The target is an ABM domain-containing protein from a Chloroflexia bacterium. Its site combines a helical face, carrying both charged and hydrophobic side chains, with a proline-rich loop.

Target sequence: MAVAFVRDIPGVAPEVYDAIVAQMGLDEEPPVGLIVHAAGSFGENTWREIEVWDSREAWETFYRDRIVPAVVRVLVESVLDGPPPPEPEYMDVHDLIQ

The starting minibinder, 90 residues long: SLKKLIKKAKRKLKEIRKKKDPVHKALAKLLQKVIDELENNDNKKEILKKLEEFKKELEGIRKKYGISFSNKAFYNVLVTILAAQVLVEQ

The two are predicted to dock like this:
Amino acid sequence: MAVAFVRDIPGVAPEVYDAIVAQMGLDEEPPVGLIVHAAGSFGENTWREIEVWDSREAWETFYRDRIVPAVVRVLVESVLDGPPPPEPEYMDVHDLIQ
Amino acid sequence: SLKKLIKKAKRKLKEIRKKKDPVHKALAKLLQKVIDELENNDNKKEILKKLEEFKKELEGIRKKYGISFSNKAFYNVLVTILAAQVLVEQ
């Protein structure tokens, strides 16, 4: 089933986010299973991403295969020294209006 | 640097080895293989080929035990392999 969740990432500047996205080659290989992705600054020092995906598996595959490698290429030291991201609080999507 | 990555990987390995369950044992064995490859081989192409094999082995461990990406030991092995690929390619 489609899932929705929010990711709050402390300390990510818009320029860093853009560099990470650039590493993914989304024009050449679009995300499989993505329905909605919205990303922006939230509060004082948080980057917020709102995600809706066809399935939890589609998200986890993209996260493993595309996002983490891109983050590592941009932020090698920060990733090596940092904790893993928390498990998303997945919501089953009952209704989606676009 | 690659030397700095290896030092960090050895610290992560020490922490993972503190737990003796089958998941941590499998992850520790794999991380030891990664460290050995980086220390004992100077051929970039061979190292990169091995790192791809280690990524596949890590995915097999993840599926076998149903490991979350939020698991600290798993994440530390994953980012170590990925960082090694970035640094060796340079």
């Amino acid at each position: 089933m489609a899932v929705a969740f929010v990711r709050d990432i402390p300390g990510v500047a818009p320029e860093v986010y853009d560099a990470i996205v650039a590493q993914m080659g989304l024009d050449e290989e679009p995300p499989v299973g993505l329905i909605v992705h919205a990303a922006g600054s939230f509060g004082e020092n948080t980057w917020r991403e709102i995600e809706v995906w066809d399935s939890r598996e589609a998200w986890e595959t993209f996260y493993r295969d595309r996002i983490v490698p891109a983050v590592v290429r941009v932020l090698v030291e920060s990733v090596l020294d940092g904790p893993p991201p928390p498990e998303p609080e997945y919501m089953d999507v009952h209704d989606l209006i676009q | 640097s690659l030397k700095k990555l290896i030092k960090k990987a050895k610290r992560k390995l020490k922490e993972i080895r503190k737990k003796k369950d089958p998941v941590h044992k499998a992850l520790a064995k794999l991380l030891q293989k990664v460290i050995d490859e980086l220390e004992n081989n100077d051929n970039k192409k061979e190292i990169l080929k091995k790192l791809e094999e280690f990524k596949k082995e890590l995915e097999g461990i993840r599926k076998k035990y149903g490991i979350s990406f939020s698991n600290k030991a798993f994440y530390n092995v994953l980012v170590t392999i990925l960082a090694a690929q970035v640094l060796v390619e340079q």

The binder's fourth helix lies against target V68, P69, V72 and the loop beyond them. Its first helix reaches target L80 and D81, while its third helix and the following loop sit near target R64 and E87. All structures here are computed, and every effect on binding is a prediction rather than a measurement.

Upon S70->T, the complex is predicted to form more readily. In the loop before helix 4, serine hydrogen-bonds to the backbone of target P85 and E87. Threonine still bonds to E87 and adds packing on P86, perhaps helped by its extra methyl group. This variant becomes the reference, the design on which further changes are made and judged.

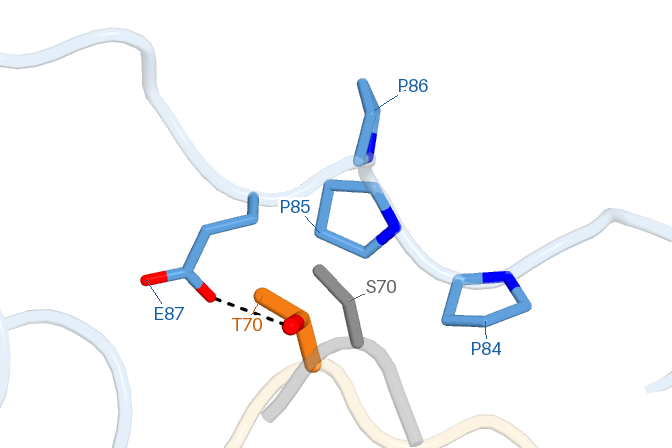
S70->T beside target P84, P85, P86 and E87, with the old side chain gray, the new one orange and target residues blue. Only one of the repeated predictions is pictured each time, with dashes for its possible hydrogen bonds; only those that persist from model to model count as bonds in the text.

F69->L/L82->V leaves the design an equally good binder in the model. At loop position 69, leucine keeps phenylalanine's contact with target E60 but loses Y63. In helix 4, valine touches target P69 and V72 just as leucine does, so the smaller pair seems adequate. The reference stays.

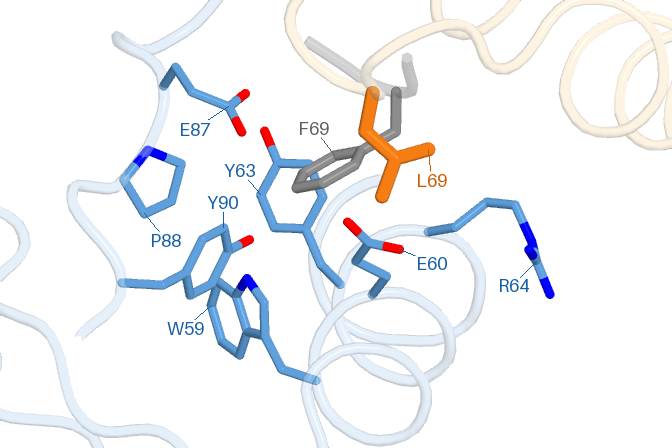
F69->L near target E60, Y63 and R64.

Against the target, A83->M makes for a far worse predicted binder. This helix 4 alanine rests on target V76, and methionine extends to E77 and L80 as well. Meanwhile, binder K12 and N76 lose their hold on L80, suggesting that the long side chain crowds out its neighbors.

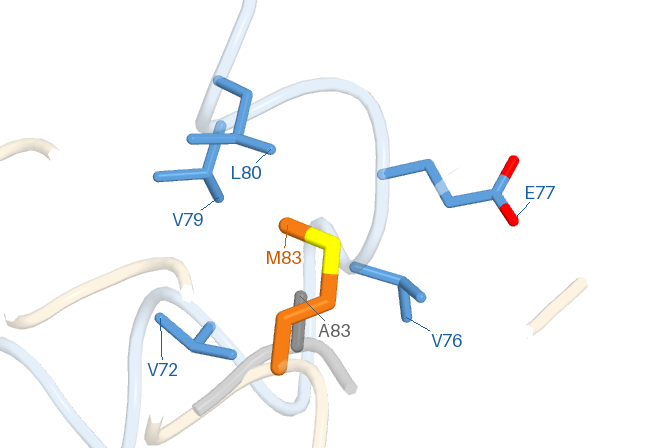
A83->M among target V76, E77 and L80.

With L78->Y, the modeled complex forms more readily. Leucine in helix 4 only grazes target V68, whereas tyrosine packs against V68 and R64 and hydrogen-bonds to the R64 backbone. A longer side chain with a polar tip appears to fill an underused space. The change joins the reference.

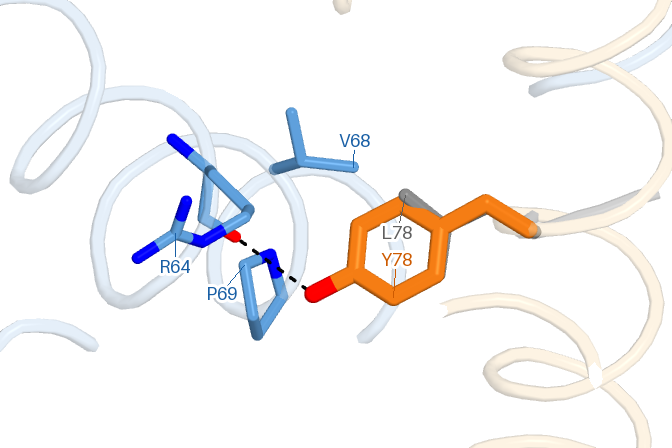
L78->Y next to target R64, V68 and P69.

F69->S/Y75->V leaves the design a stronger predicted binder. Phenylalanine 69 simply leans on target R64, while serine touches and hydrogen-bonds to both E60 and R64, plausibly a better match for this charged patch. In helix 4, valine 75 keeps target P84 but gives up tyrosine's contacts with V68 and P85. Neither change can be credited alone, and both are carried forward.

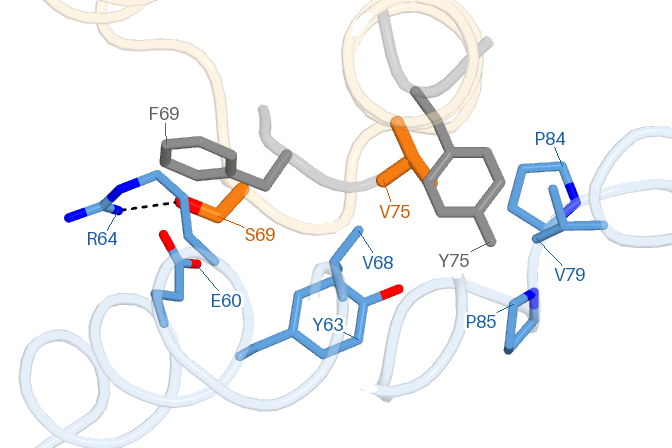
F69->S/Y75->V with target E60, R64, V68, P84 and P85.

K12->T makes for a worse binder in the prediction. From helix 1, lysine lies against target L80 and donates a hydrogen bond to the G82 backbone. Threonine makes no lasting contact with the target, probably because it is too short to span the gap.

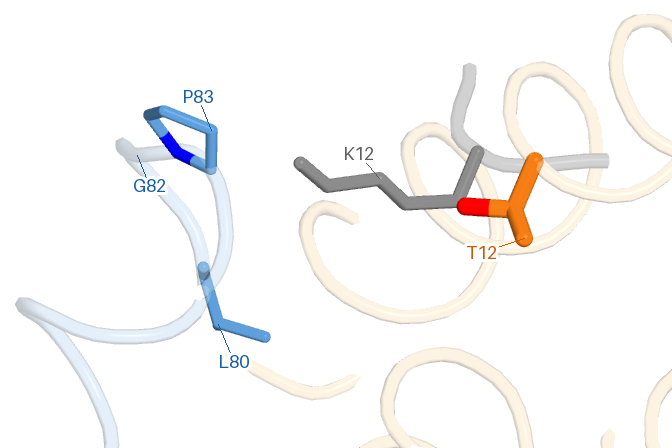
K12->T opposite target L80, G82 and P83.

Upon S69->T/L87->F, the complex is expected to form about as readily. Threonine still touches target E60 and R64 and bonds to the E60 backbone, though the hydrogen bond to R64 goes. Near the end of helix 4, phenylalanine adds target E77 to leucine's contact with V76. Neither change is kept.

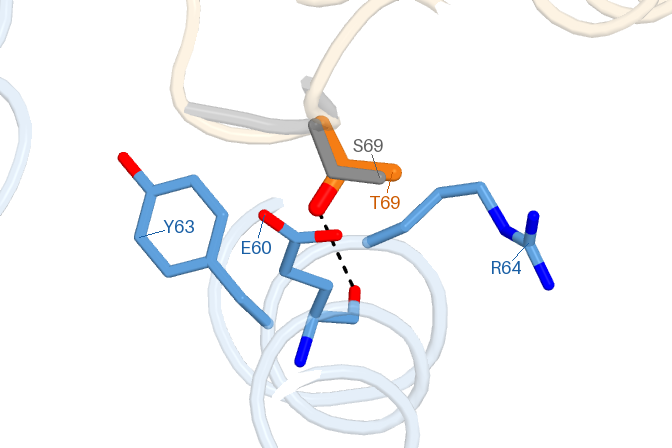
S69->T beside target E60, Y63 and R64.

T70->S leaves predicted binding about where it was. In the current reference, threonine sits against target Y63 and P88, and serine shifts to E87. Threonine's earlier advantage may have depended on surroundings that have since changed, including neighboring position 69. The reference retains T70.

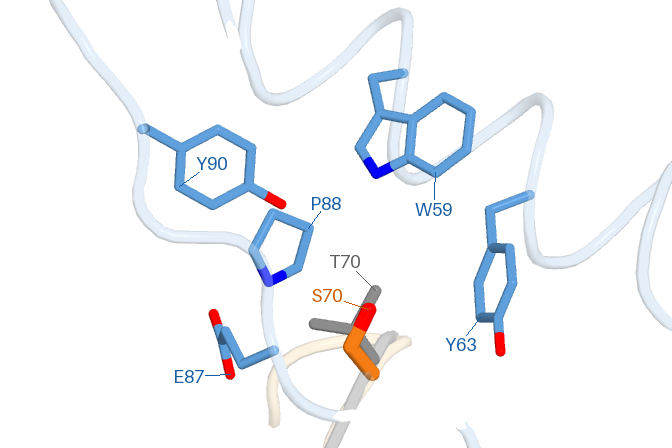
T70->S near target Y63, E87 and P88.

Against the target, K12->L/R62->E makes for a worse computed binder. Leucine 12 preserves packing on target L80, but its side chain cannot hydrogen-bond to G82. In helix 3, glutamate 62 replaces a like-charge pairing with a salt bridge to target R64, yet binder S69 and F74 stop packing on that arginine. Either change could be responsible, and a new salt bridge clearly does not guarantee a gain.

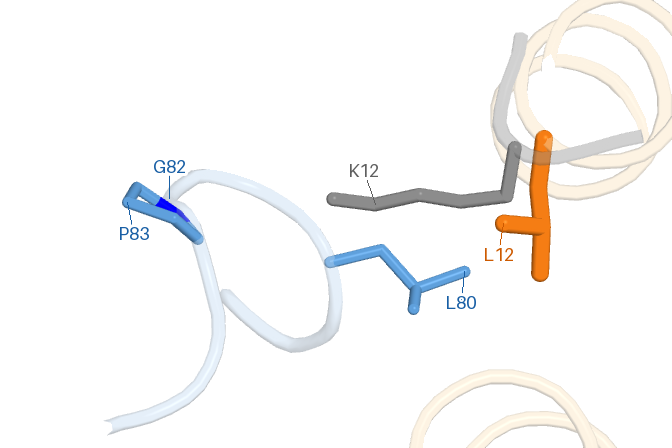
K12->L facing target L80, G82 and P83.

Upon T70->N/L82->W, the modeled complex forms far less readily. Asparagine gains hydrogen bonds to target E60 and Y90 but leaves Y63, and tryptophan keeps target P69 and V72 but loses V68. Binder K8 also loses its salt bridge, and K12 its contacts with target L80 and G82. The bulky ring may shift the whole binder, though this variant does not isolate it.

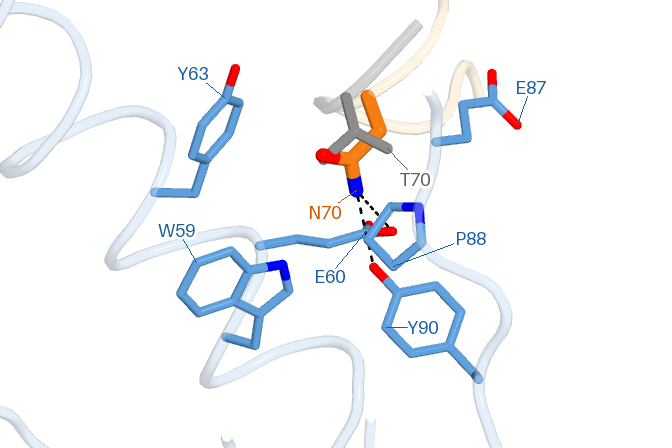
T70->N among target E60, Y63, E87, P88 and Y90.

N71->D/V79->A leaves an equally good predicted binder. Loop residue 71 goes from brushing target E87 to making a backbone hydrogen bond with it. In helix 4, alanine still touches the target's own V79 but no longer reaches V72 or L80. The effects may cancel, or both may be small. The reference is unchanged.

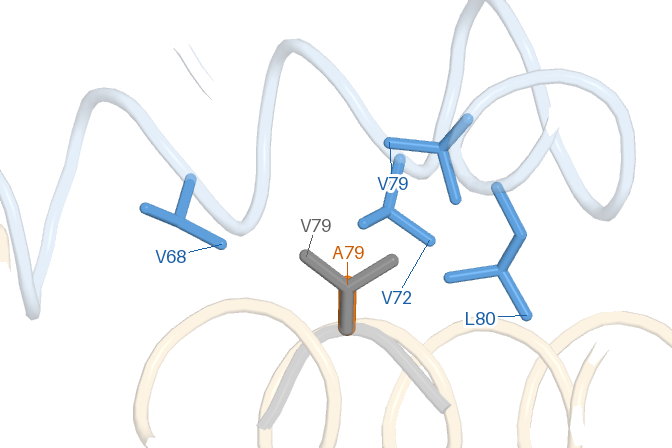
Binder V79->A opposite target V68, V72, V79 and L80.

V79->I/L82->F makes for a worse binder in the model. Isoleucine keeps all of valine's partners, while phenylalanine loses target V68, as tryptophan did. This hints that an aromatic ring fits poorly at binder position 82, although isoleucine could share the blame.

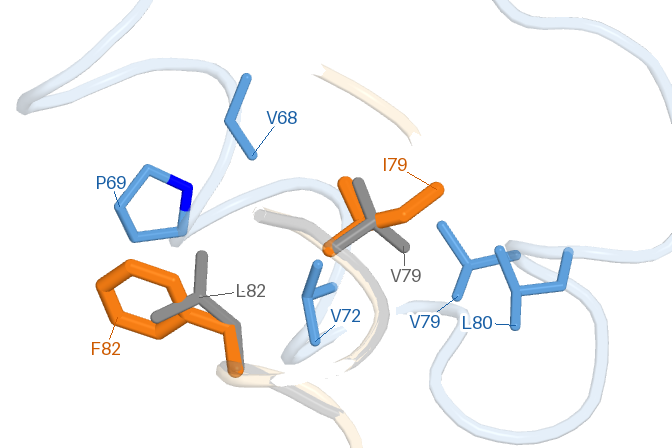
V79->I/L82->F against target V68, P69, V72, V79 and L80.

With K8->Y, the complex is predicted to form less readily. Tyrosine in helix 1 maintains contact with target L80 but cannot replace lysine's salt bridge to D81. Binder K4 picks up that bridge, yet K12 lets go of target L80 and G82. Lysine 8 may therefore help seat the helix along the target's loop.

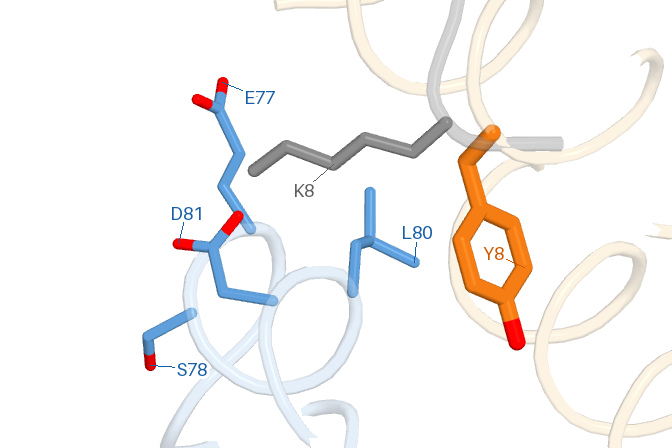
K8->Y beside target E77, L80 and D81.

V79->L leaves the design just as good a binder by prediction. Leucine exchanges target V72 for V68 while holding target V79 and L80. One hydrophobic contact apparently substitutes for another, and the reference keeps valine.

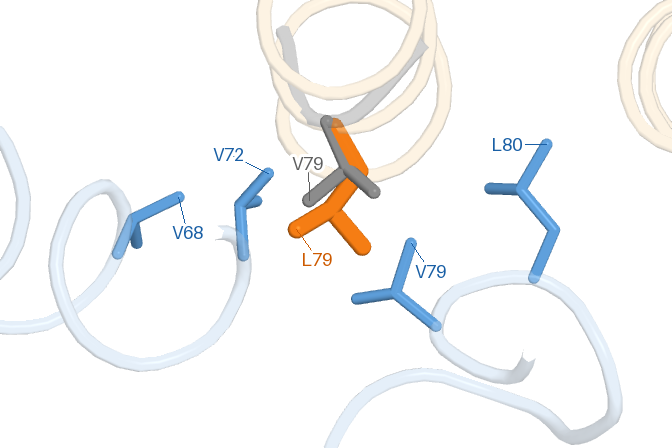
Binder V79->L among target V68, V72, V79 and L80.

Against the target, V79->R makes for essentially unchanged predicted binding. Arginine retains valine's contacts, adds target P84 and hydrogen-bonds to the backbone of target V79. Its hydrocarbon stem can plausibly stand in for valine, but the contacts do not explain why the additions bring no benefit. Valine again stays.

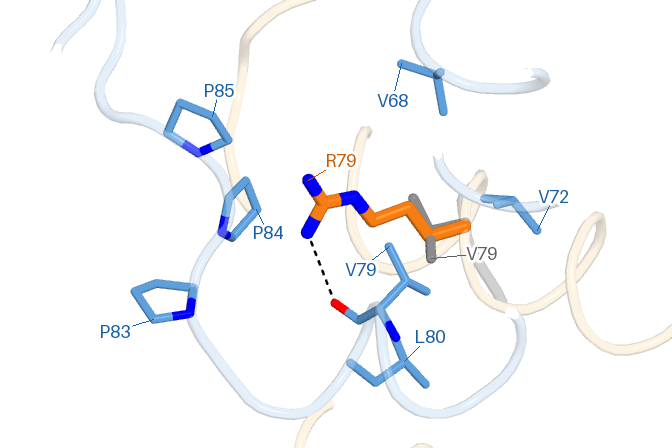
Binder V79->R near target V72, V79, L80 and P84.

Upon S69->M, the computed complex forms less readily. Methionine touches target E60 and R64 without serine's hydrogen bonds, and binder R62 and F74 lose their packing on R64. Together with the tolerated threonine, this suggests that the spot suits a small polar residue.

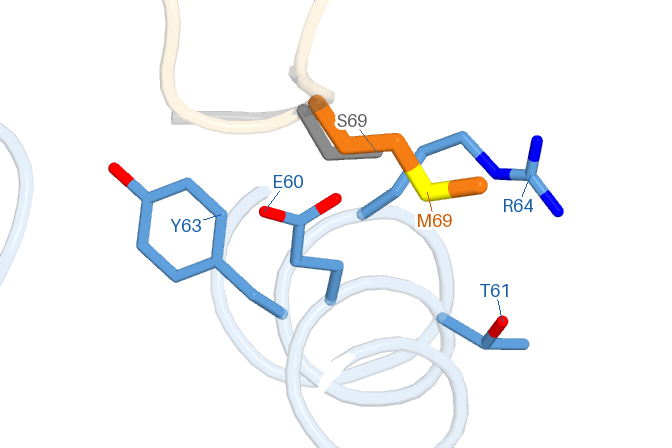
S69->M next to target E60, Y63 and R64.

The best design overall carries F69->S/S70->T/Y75->V/L78->Y. It is predicted to bind far better than the starting design, and its interface is modeled with confidence.

Final sequence: SLKKLIKKAKRKLKEIRKKKDPVHKALAKLLQKVIDELENNDNKKEILKKLEEFKKELEGIRKKYGISSTNKAFVNVYVTILAAQVLVEQ

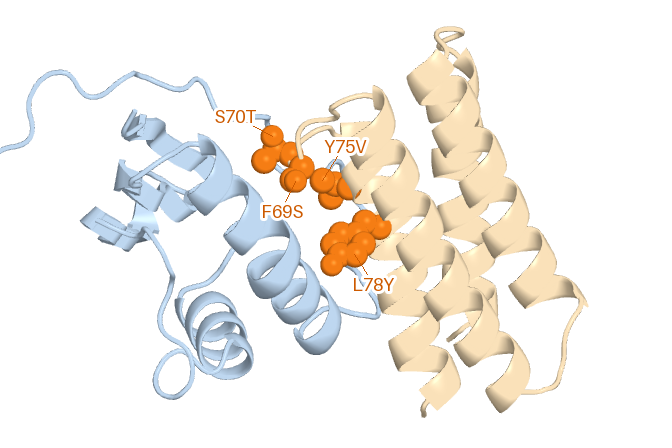
The final complex, with the target pale blue, the binder pale orange and side chains that differ from the start shown as orange spheres.

The predictions favor a binder that combines packing with hydrogen bonds on both parts of the site. On the target's helical face, that means tyrosine at binder position 78, reaching R64 and V68, and a small hydroxyl-bearing residue at position 69, beside E60 and R64. Along the target's loop, it means long, positively charged lysines at binder positions 8 and 12, which lie against L80 and reach D81 and the G82 backbone, respectively. Valine suffices at binder position 75 alongside S69, and in that setting either threonine or serine serves at 70.

In the hydrophobic middle, the models favor alanine at binder position 83 and a modest aliphatic residue at 82, while 79 accepts quite varied side chains. They argue against methionine at 69 or 83, against replacing either lysine and, less certainly because the evidence comes from paired changes, against aromatic rings at 82.